User: Which surface of the target does this nanobody cover? The target is a DUF2188 domain-containing protein from Bradyrhizobium.

Target sequence: MAGVQYFVTRYKGQWAVSLKDVYSGPYATEQEAIGVAVESAHEQGQAGNDAQVLVQGHDNRFRSEWVYGCDPYPPG

Starting nanobody: QVQLQESGGGLVQAGGSLRLSCAASGNISSGAFMGWYRQAPGKEREFVAGIVFEVLLLYADSVKGRFTISRDNAKNTVYLQMNSLKPEDTAVYYCAVANPATSKLSGDADYWGQGTQVTVSS

Here is the predicted structure of the unmutated complex.
Amino acid sequence: MAGVQYFVTRYKGQWAVSLKDVYSGPYATEQEAIGVAVESAHEQGQAGNDAQVLVQGHDNRFRSEWVYGCDPYPPG
Amino acid sequence: QVQLQESGGGLVQAGGSLRLSCAASGNISSGAFMGWYRQAPGKEREFVAGIVFEVLLLYADSVKGRFTISRDNAKNTVYLQMNSLKPEDTAVYYCAVANPATSKLSGDADYWGQGTQVTVSS
């Protein structure tokens, strides 16, 4: 299934958003990075692509944070 | 079909500035990635900067803080403002469009412009 995955990752005490192998940031907070990623993922979904945002947790595992078509936009 | 037309390249002294423009014609999805790549003689083409919509701005580490990408969706046009230019920025700069669902972004894209030469003299 073709889709666009945005990864919100920790970056030197701040945050970054990765898309494929390129990066956006830094962002001062996790929520700021999530906000940018979700806005971009929402536009991808409006354009017909599957899209989701994943966030790096303290254990370096990624959790699903937002999925187009499943979670509300704007997020609550 | 998408056609891309770059402009704004040229010769500039180190420390100078240039602004590249890329006008796209045809149907570009609102979700499409638009970006700039560059290729110096004898080297592989490399990612420089990209933008998804007007929201997500992406930069290679080598240009971060010096280059700024922007997009005018109404005109399907992407701009690259290049400041503090260095001789190692000398290359042919290519505009490209990709679908981030299916393409790698660091080295590949769906549509390419013809390129514009940027030469930075010391």

Model: It covers several strands and a neighbouring helix. With each chain numbered sequentially, CDR2 runs along the target's Val22 to Ser24 and reaches the helix around Glu43 and Gln44, where CDR1 also touches. CDR3 lies over the target's Val4 and Leu19 to Val22. All structures and binding effects here are computed, not measured.

User: Is the nanobody's Val55Thr variant a weaker or stronger partner for the target?

Model: Stronger, the prediction says. In CDR2, Val55 packs against the target's Val36 and Glu39. Threonine gives up Val36, keeps Glu39 and hydrogen-bonds to Glu43. A hydroxyl on a similarly shaped side chain probably suits this acidic patch. This becomes the working design.

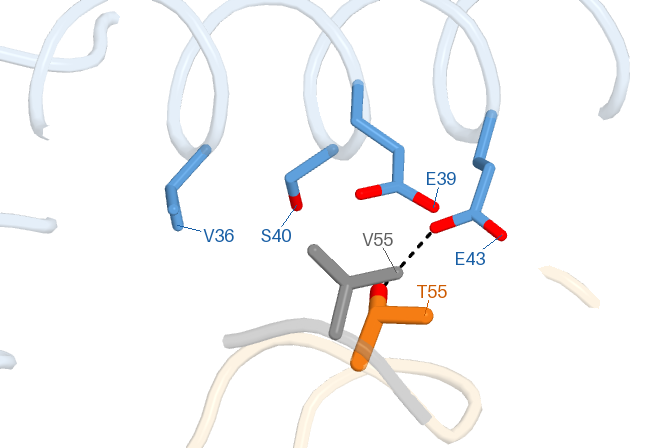
Val55Thr near Val36, Glu39 and Glu43, with the old side chain gray, the new one orange and target residues blue. Each close-up shows one of several predicted models, with close polar atoms joined by dashes; the discussion ignores those that don't recur across predictions.

User: Do Val52Tyr and Lys104Met make it a better binder?

Model: No, a far worse one is predicted, with no reliable bound structure. CDR2's Val52 grazes the target's Tyr6, Leu19, Ser40 and Gln44, while CDR3's Lys104 rests against Asp21. Tyrosine may crowd the interface, or methionine may forfeit a helpful charge.

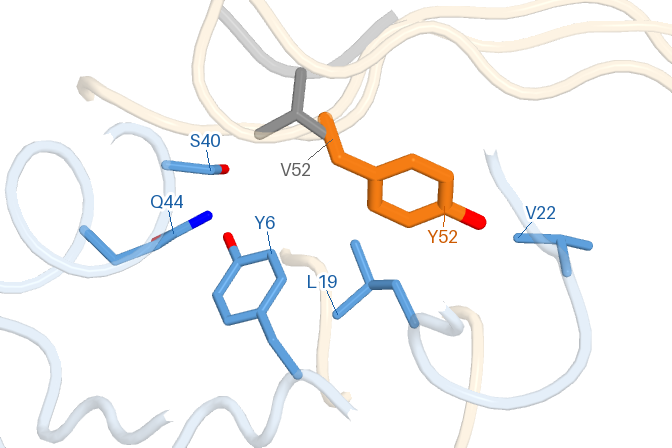
Val52Tyr overlaid on the earlier pose, near the target's Tyr6, Leu19, Ser40 and Gln44.

User: Would Thr55Asp, Leu56Ala and Leu105Val hurt how it sticks?

Model: Yes, they're predicted to hurt badly, leaving no dependable pose. Aspartate would face the target's Glu39 and Glu43, inviting repulsion. Shortening Leu56 could weaken packing on the target's Tyr6, Ser24 and Ser40, as could shortening Leu105 over Leu19, Lys20 and Val22.

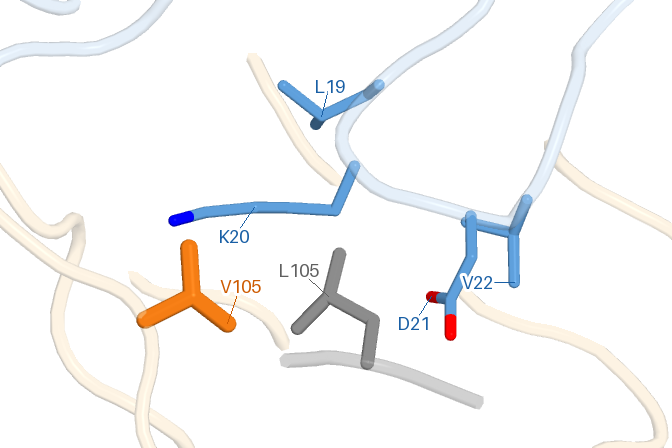
Leu105Val overlaid on the earlier pose, near the target's Leu19 to Val22.

User: Is a variant with Phe53Leu, Thr55Ile and Ala101Val predicted to bind less well than the working design?

Model: Yes, much weaker binding is predicted, and the placement is uncertain. Leucine removes the ring lying on the target's Glu43, Gln44 and Ala47, isoleucine cannot hydrogen-bond to Glu43, and valine adds bulk against Gly3. Any of these could be responsible.

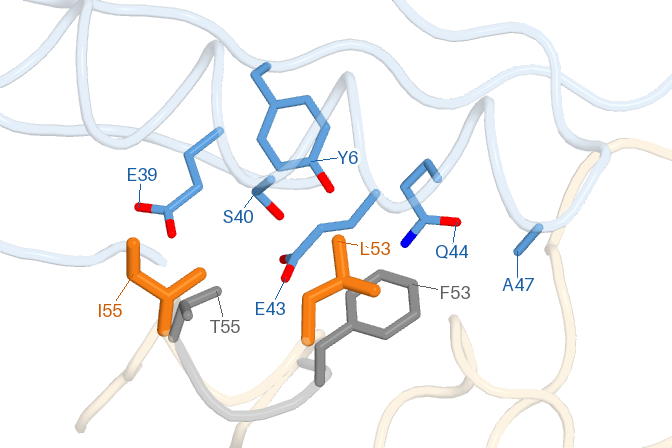
Phe53Leu and Thr55Ile overlaid on the earlier pose, near the target's Glu39, Glu43, Gln44 and Ala47.

User: Should Asn99Leu with Pro100Ile be considered a downgrade?

Model: Yes, a steep predicted downgrade, without a credible complex. Asn99 only brushes the target's Asn49, but Pro100 sits on Val4 and Leu19. Isoleucine is also hydrophobic, so proline's control of the CDR3 shape may be what is missing.

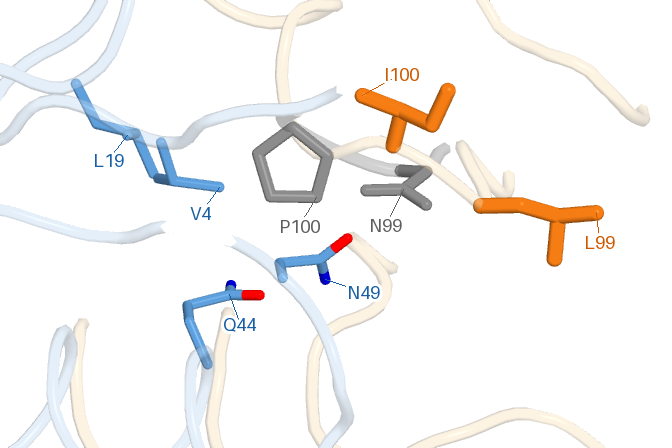
Asn99Leu and Pro100Ile overlaid on the earlier pose, near the target's Val4, Leu19 and Asn49.

User: Do Ser103Thr and Ser106Gly give a weaker or stronger partner?

Model: Stronger, it appears from the model. Position 103 skims the target's Lys20 either way. Glycine loses Ser106's hydrogen bonds to the target's Asp21, and CDR3 loses packing on Gly3 and Val4, but Leu105 gains a backbone hydrogen bond with Lys20. Glycine's flexibility may let the loop settle there, although neither mutation is tested alone. Both join the working design.

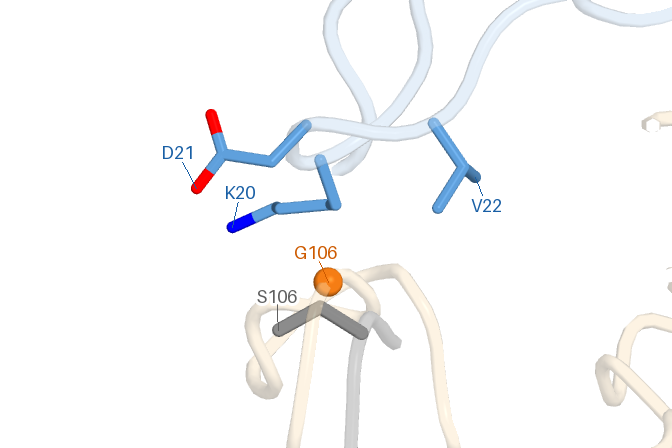
Ser106Gly beside the target's Lys20, Asp21 and Val22.

User: Does Lys104Asp improve predicted binding?

Model: No, the prediction is far worse, with no trustworthy pose. Lys104 now has only glancing contact with the target's Lys20 and Asp21, so the contacts do little to explain such a drop.

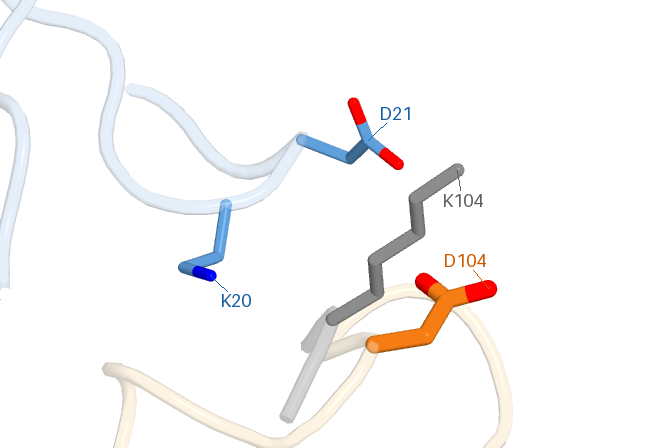
Lys104Asp overlaid on the earlier pose, near the target's Lys20 and Asp21.

User: Would Thr55Asn hurt its hold on the target?

Model: Yes, it's predicted to hurt greatly, and no clear binding mode emerges. Thr55 hydrogen-bonds to the target's Glu43. Asparagine can donate hydrogen bonds too, so the compact, branched shape shared by threonine and valine probably matters alongside polarity.

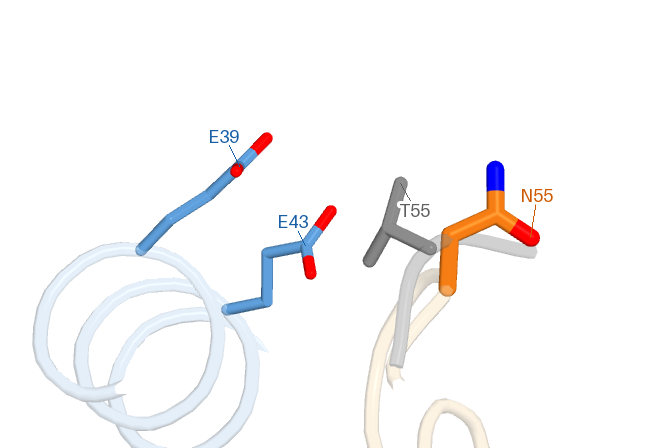
Thr55Asn overlaid on the earlier pose, near the target's Glu39 and Glu43.

User: Would the Phe53Ser variant be expected to bind less well?

Model: Yes, weaker binding is expected. Phe53 covers the target's Glu43 and Gln44. Serine touches and hydrogen-bonds to Glu43 but lets go of Gln44. Elsewhere, CDR2 gains packing on the target's Val17 and Leu19, while Pro100 loses Leu19. The ring's broad surface seems worth more than the new bond.

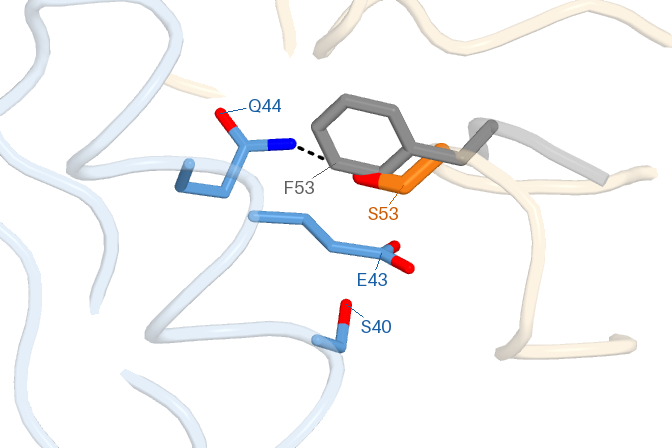
Phe53Ser beside the target's Ser40, Glu43 and Gln44.

User: Do Thr55Arg, Lys104Asn and Leu105Gln amount to a downgrade?

Model: Yes, a severe one in the prediction, which finds no convincing arrangement. Arginine complements the target's Glu43 in charge but may be too long to replace threonine. Lys104 has little contact to lose, whereas glutamine makes Leu105's hydrophobic contact with the target's Lys20 and Val22 polar.

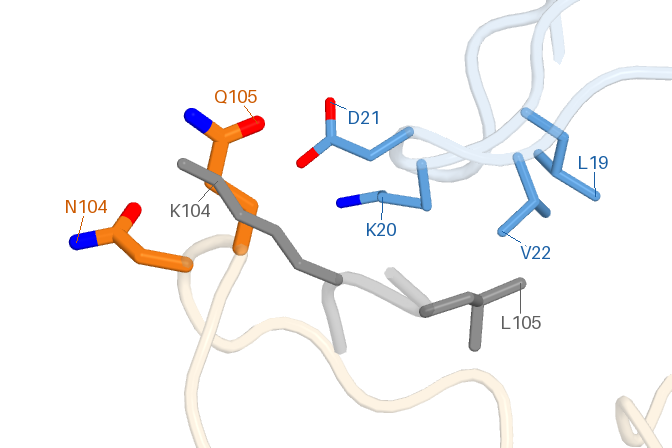
Lys104Asn and Leu105Gln overlaid on the earlier pose, near the target's Leu19 to Val22.

User: Is Gly31Asn a weaker or stronger partner?

Model: Much weaker, by prediction, with its position unresolved. CDR1's Gly31 hydrogen-bonds through its backbone to the target's Gln44. A side chain may obstruct that close approach or alter the loop's turn.

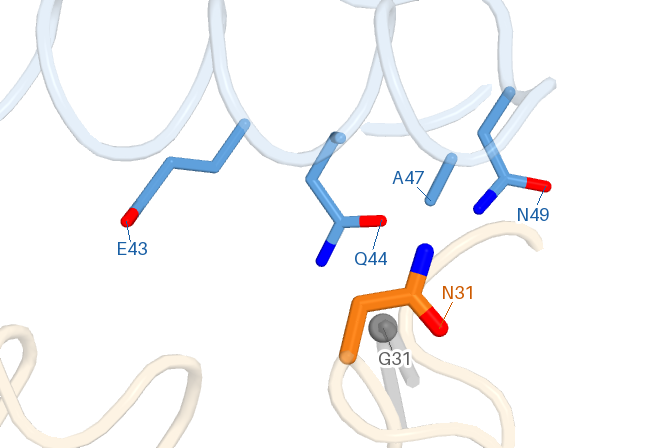
Gly31Asn overlaid on the earlier pose, near the target's Gln44, Ala47 and Asn49.

User: Do Leu56Lys, Pro100Ala and Leu105Phe make a better binder?

Model: No, the model suggests a far worse one and cannot place it reliably. Three hydrophobic contacts change together: lysine brings charge toward the target's Tyr6, alanine offers Leu19 less surface, and phenylalanine may overcrowd Lys20 and Val22.

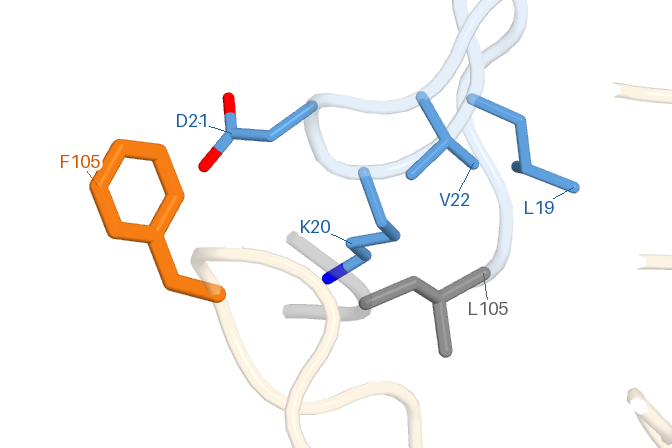
Leu105Phe overlaid on the earlier pose, near the target's Leu19 to Val22.

User: Would Thr102Tyr, Thr103Ile and Leu105Gly hurt predicted binding?

Model: Yes, heavy damage is predicted, with no settled pose. Both threonines merely graze the target's Lys20. Removing the leucine that packs on Lys20 and Val22 is the likeliest cause, though the added bulk could also distort CDR3.

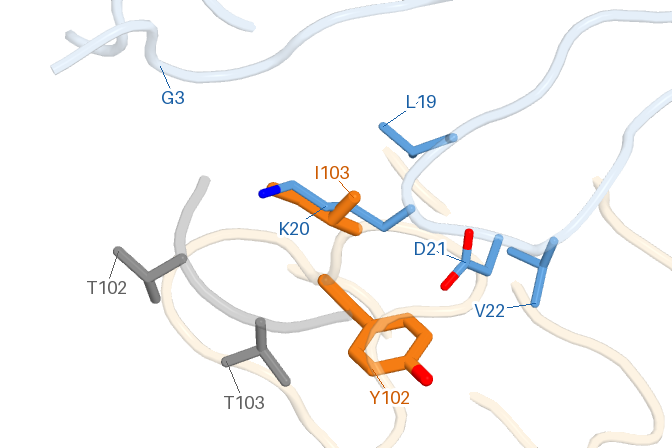
Thr102Tyr and Thr103Ile overlaid on the earlier pose, near the target's Gly3 and Leu19 to Val22.

User: Is the Leu58Val variant predicted to bind less well?

Model: Yes, far weaker binding is predicted, and the pose is doubtful. CDR2's Leu58 lies across the target's Val22, Tyr23 and Ser24. Valine stays hydrophobic but is probably too short to cover that strand.

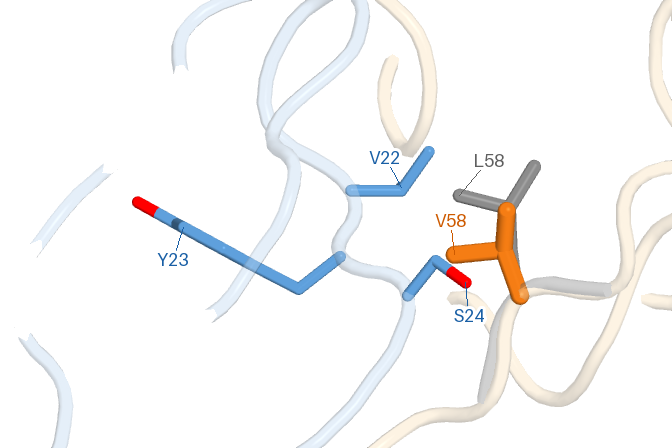
Leu58Val overlaid on the earlier pose, near the target's Val22, Tyr23 and Ser24.

User: Should Gly31Tyr with Ala101Gln count as a downgrade?

Model: Yes, a large predicted downgrade, lacking a reliable complex. Tyrosine puts a ring where Gly31's backbone meets the target's Gln44, and glutamine enlarges a residue that just brushes Gly3, Val4 and Lys20. The asparagine result makes position 31 a plausible cause.

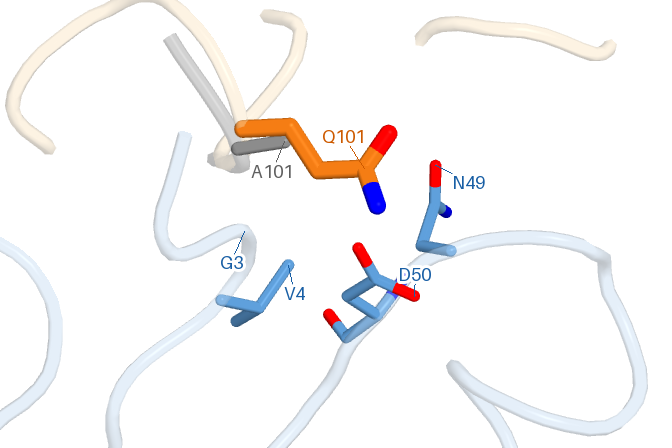
Ala101Gln overlaid on the earlier pose, near the target's Gly3, Val4 and Asn49.

User: Do Thr55Val, Thr103Asp and Lys104Asp give a weaker or stronger partner?

Model: Far weaker, the prediction indicates, with no dependable placement. Valine removes the hydroxyl that bonds to the target's Glu43. The aspartates replace residues that skim Lys20 and bring negative charge near Asp21. Their separate effects here are unclear.

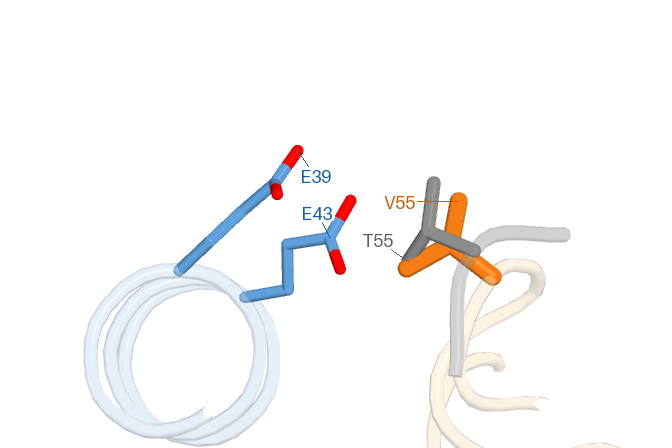
Thr55Val overlaid on the earlier pose, near the target's Glu39 and Glu43.

User: Do Ser29Asp, Leu58Phe and Lys104Asp make it a better binder?

Model: Yes, a far better one is predicted, and all three are kept. In CDR1, Ser29 has no steady contact, whereas aspartate hydrogen-bonds to the target's Asn49. Phe58 keeps leucine's contacts with Val22, Tyr23 and Ser24 and also reaches Leu19. The nanobody's Phe33 gains packing on Val22, and CDR3 recovers Gly3 and Val4.

Asp104 only grazes the target's Lys20 and fares badly alone, so its effect apparently depends on context. The new bond and larger ring plausibly drive the gain, but neither is isolated.

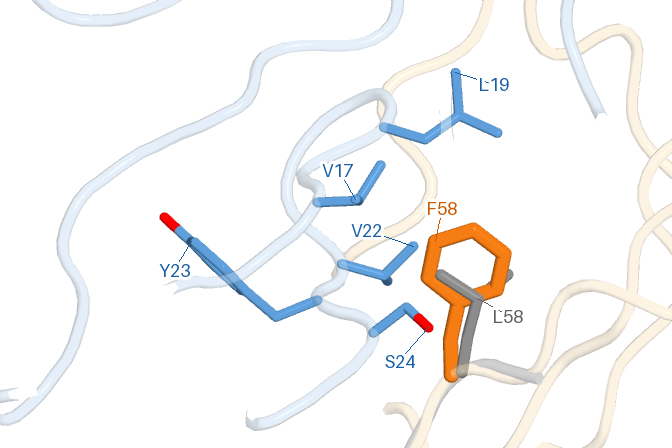
Leu58Phe beside the target's Leu19, Val22, Tyr23 and Ser24.

User: Which design is best overall, and what does this target want?

Model: The best carries Ser29Asp, Val55Thr, Leu58Phe, Ser103Thr, Lys104Asp and Ser106Gly. It has a confidently modelled interface and is predicted to bind far better than the start.

Final nanobody: QVQLQESGGGLVQAGGSLRLSCAASGNIDSGAFMGWYRQAPGKEREFVAGIVFETLLFYADSVKGRFTISRDNAKNTVYLQMNSLKPEDTAVYYCAVANPATTDLGGDADYWGQGTQVTVSS

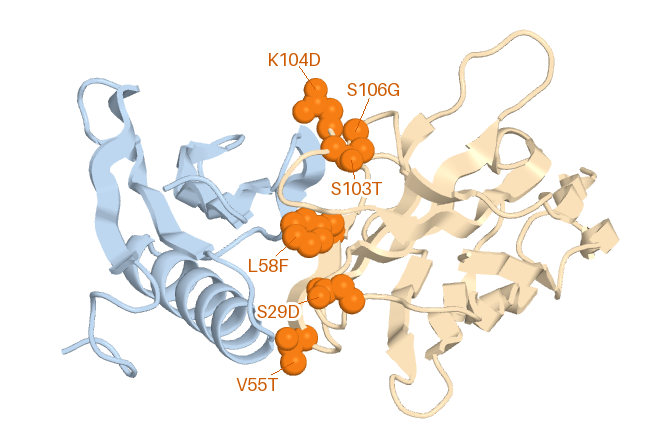
The final complex, with the target pale blue, the nanobody pale orange and side chains that differ from the start as orange spheres.

The predictions favor hydrophobic cover over the target's strands. The nanobody's Phe33, Phe47, Phe58 and Leu105 surround Val22, while Leu56 meets Tyr6 and Pro100 covers Val4 and Leu19. Backbone hydrogen bonds tie the nanobody's Leu57 and Tyr59 to Ser24 and Tyr23, and its Leu105 and Gly106 to Lys20.

Along the helix, they favor an aromatic ring at nanobody position 53, threonine at 55 to bond with the target's Glu43, and glycine at 31 beside Gln44. At the edges, the nanobody's Asp29 pairs with Asn49, and its Asp61 with Tyr11 and Lys12.

They disfavor shrinking positions 53 or 58, adding a side chain at 31, and asparagine at 55. Replacing Leu56, Pro100 or Leu105 also looks risky, though that evidence comes only from combined mutations.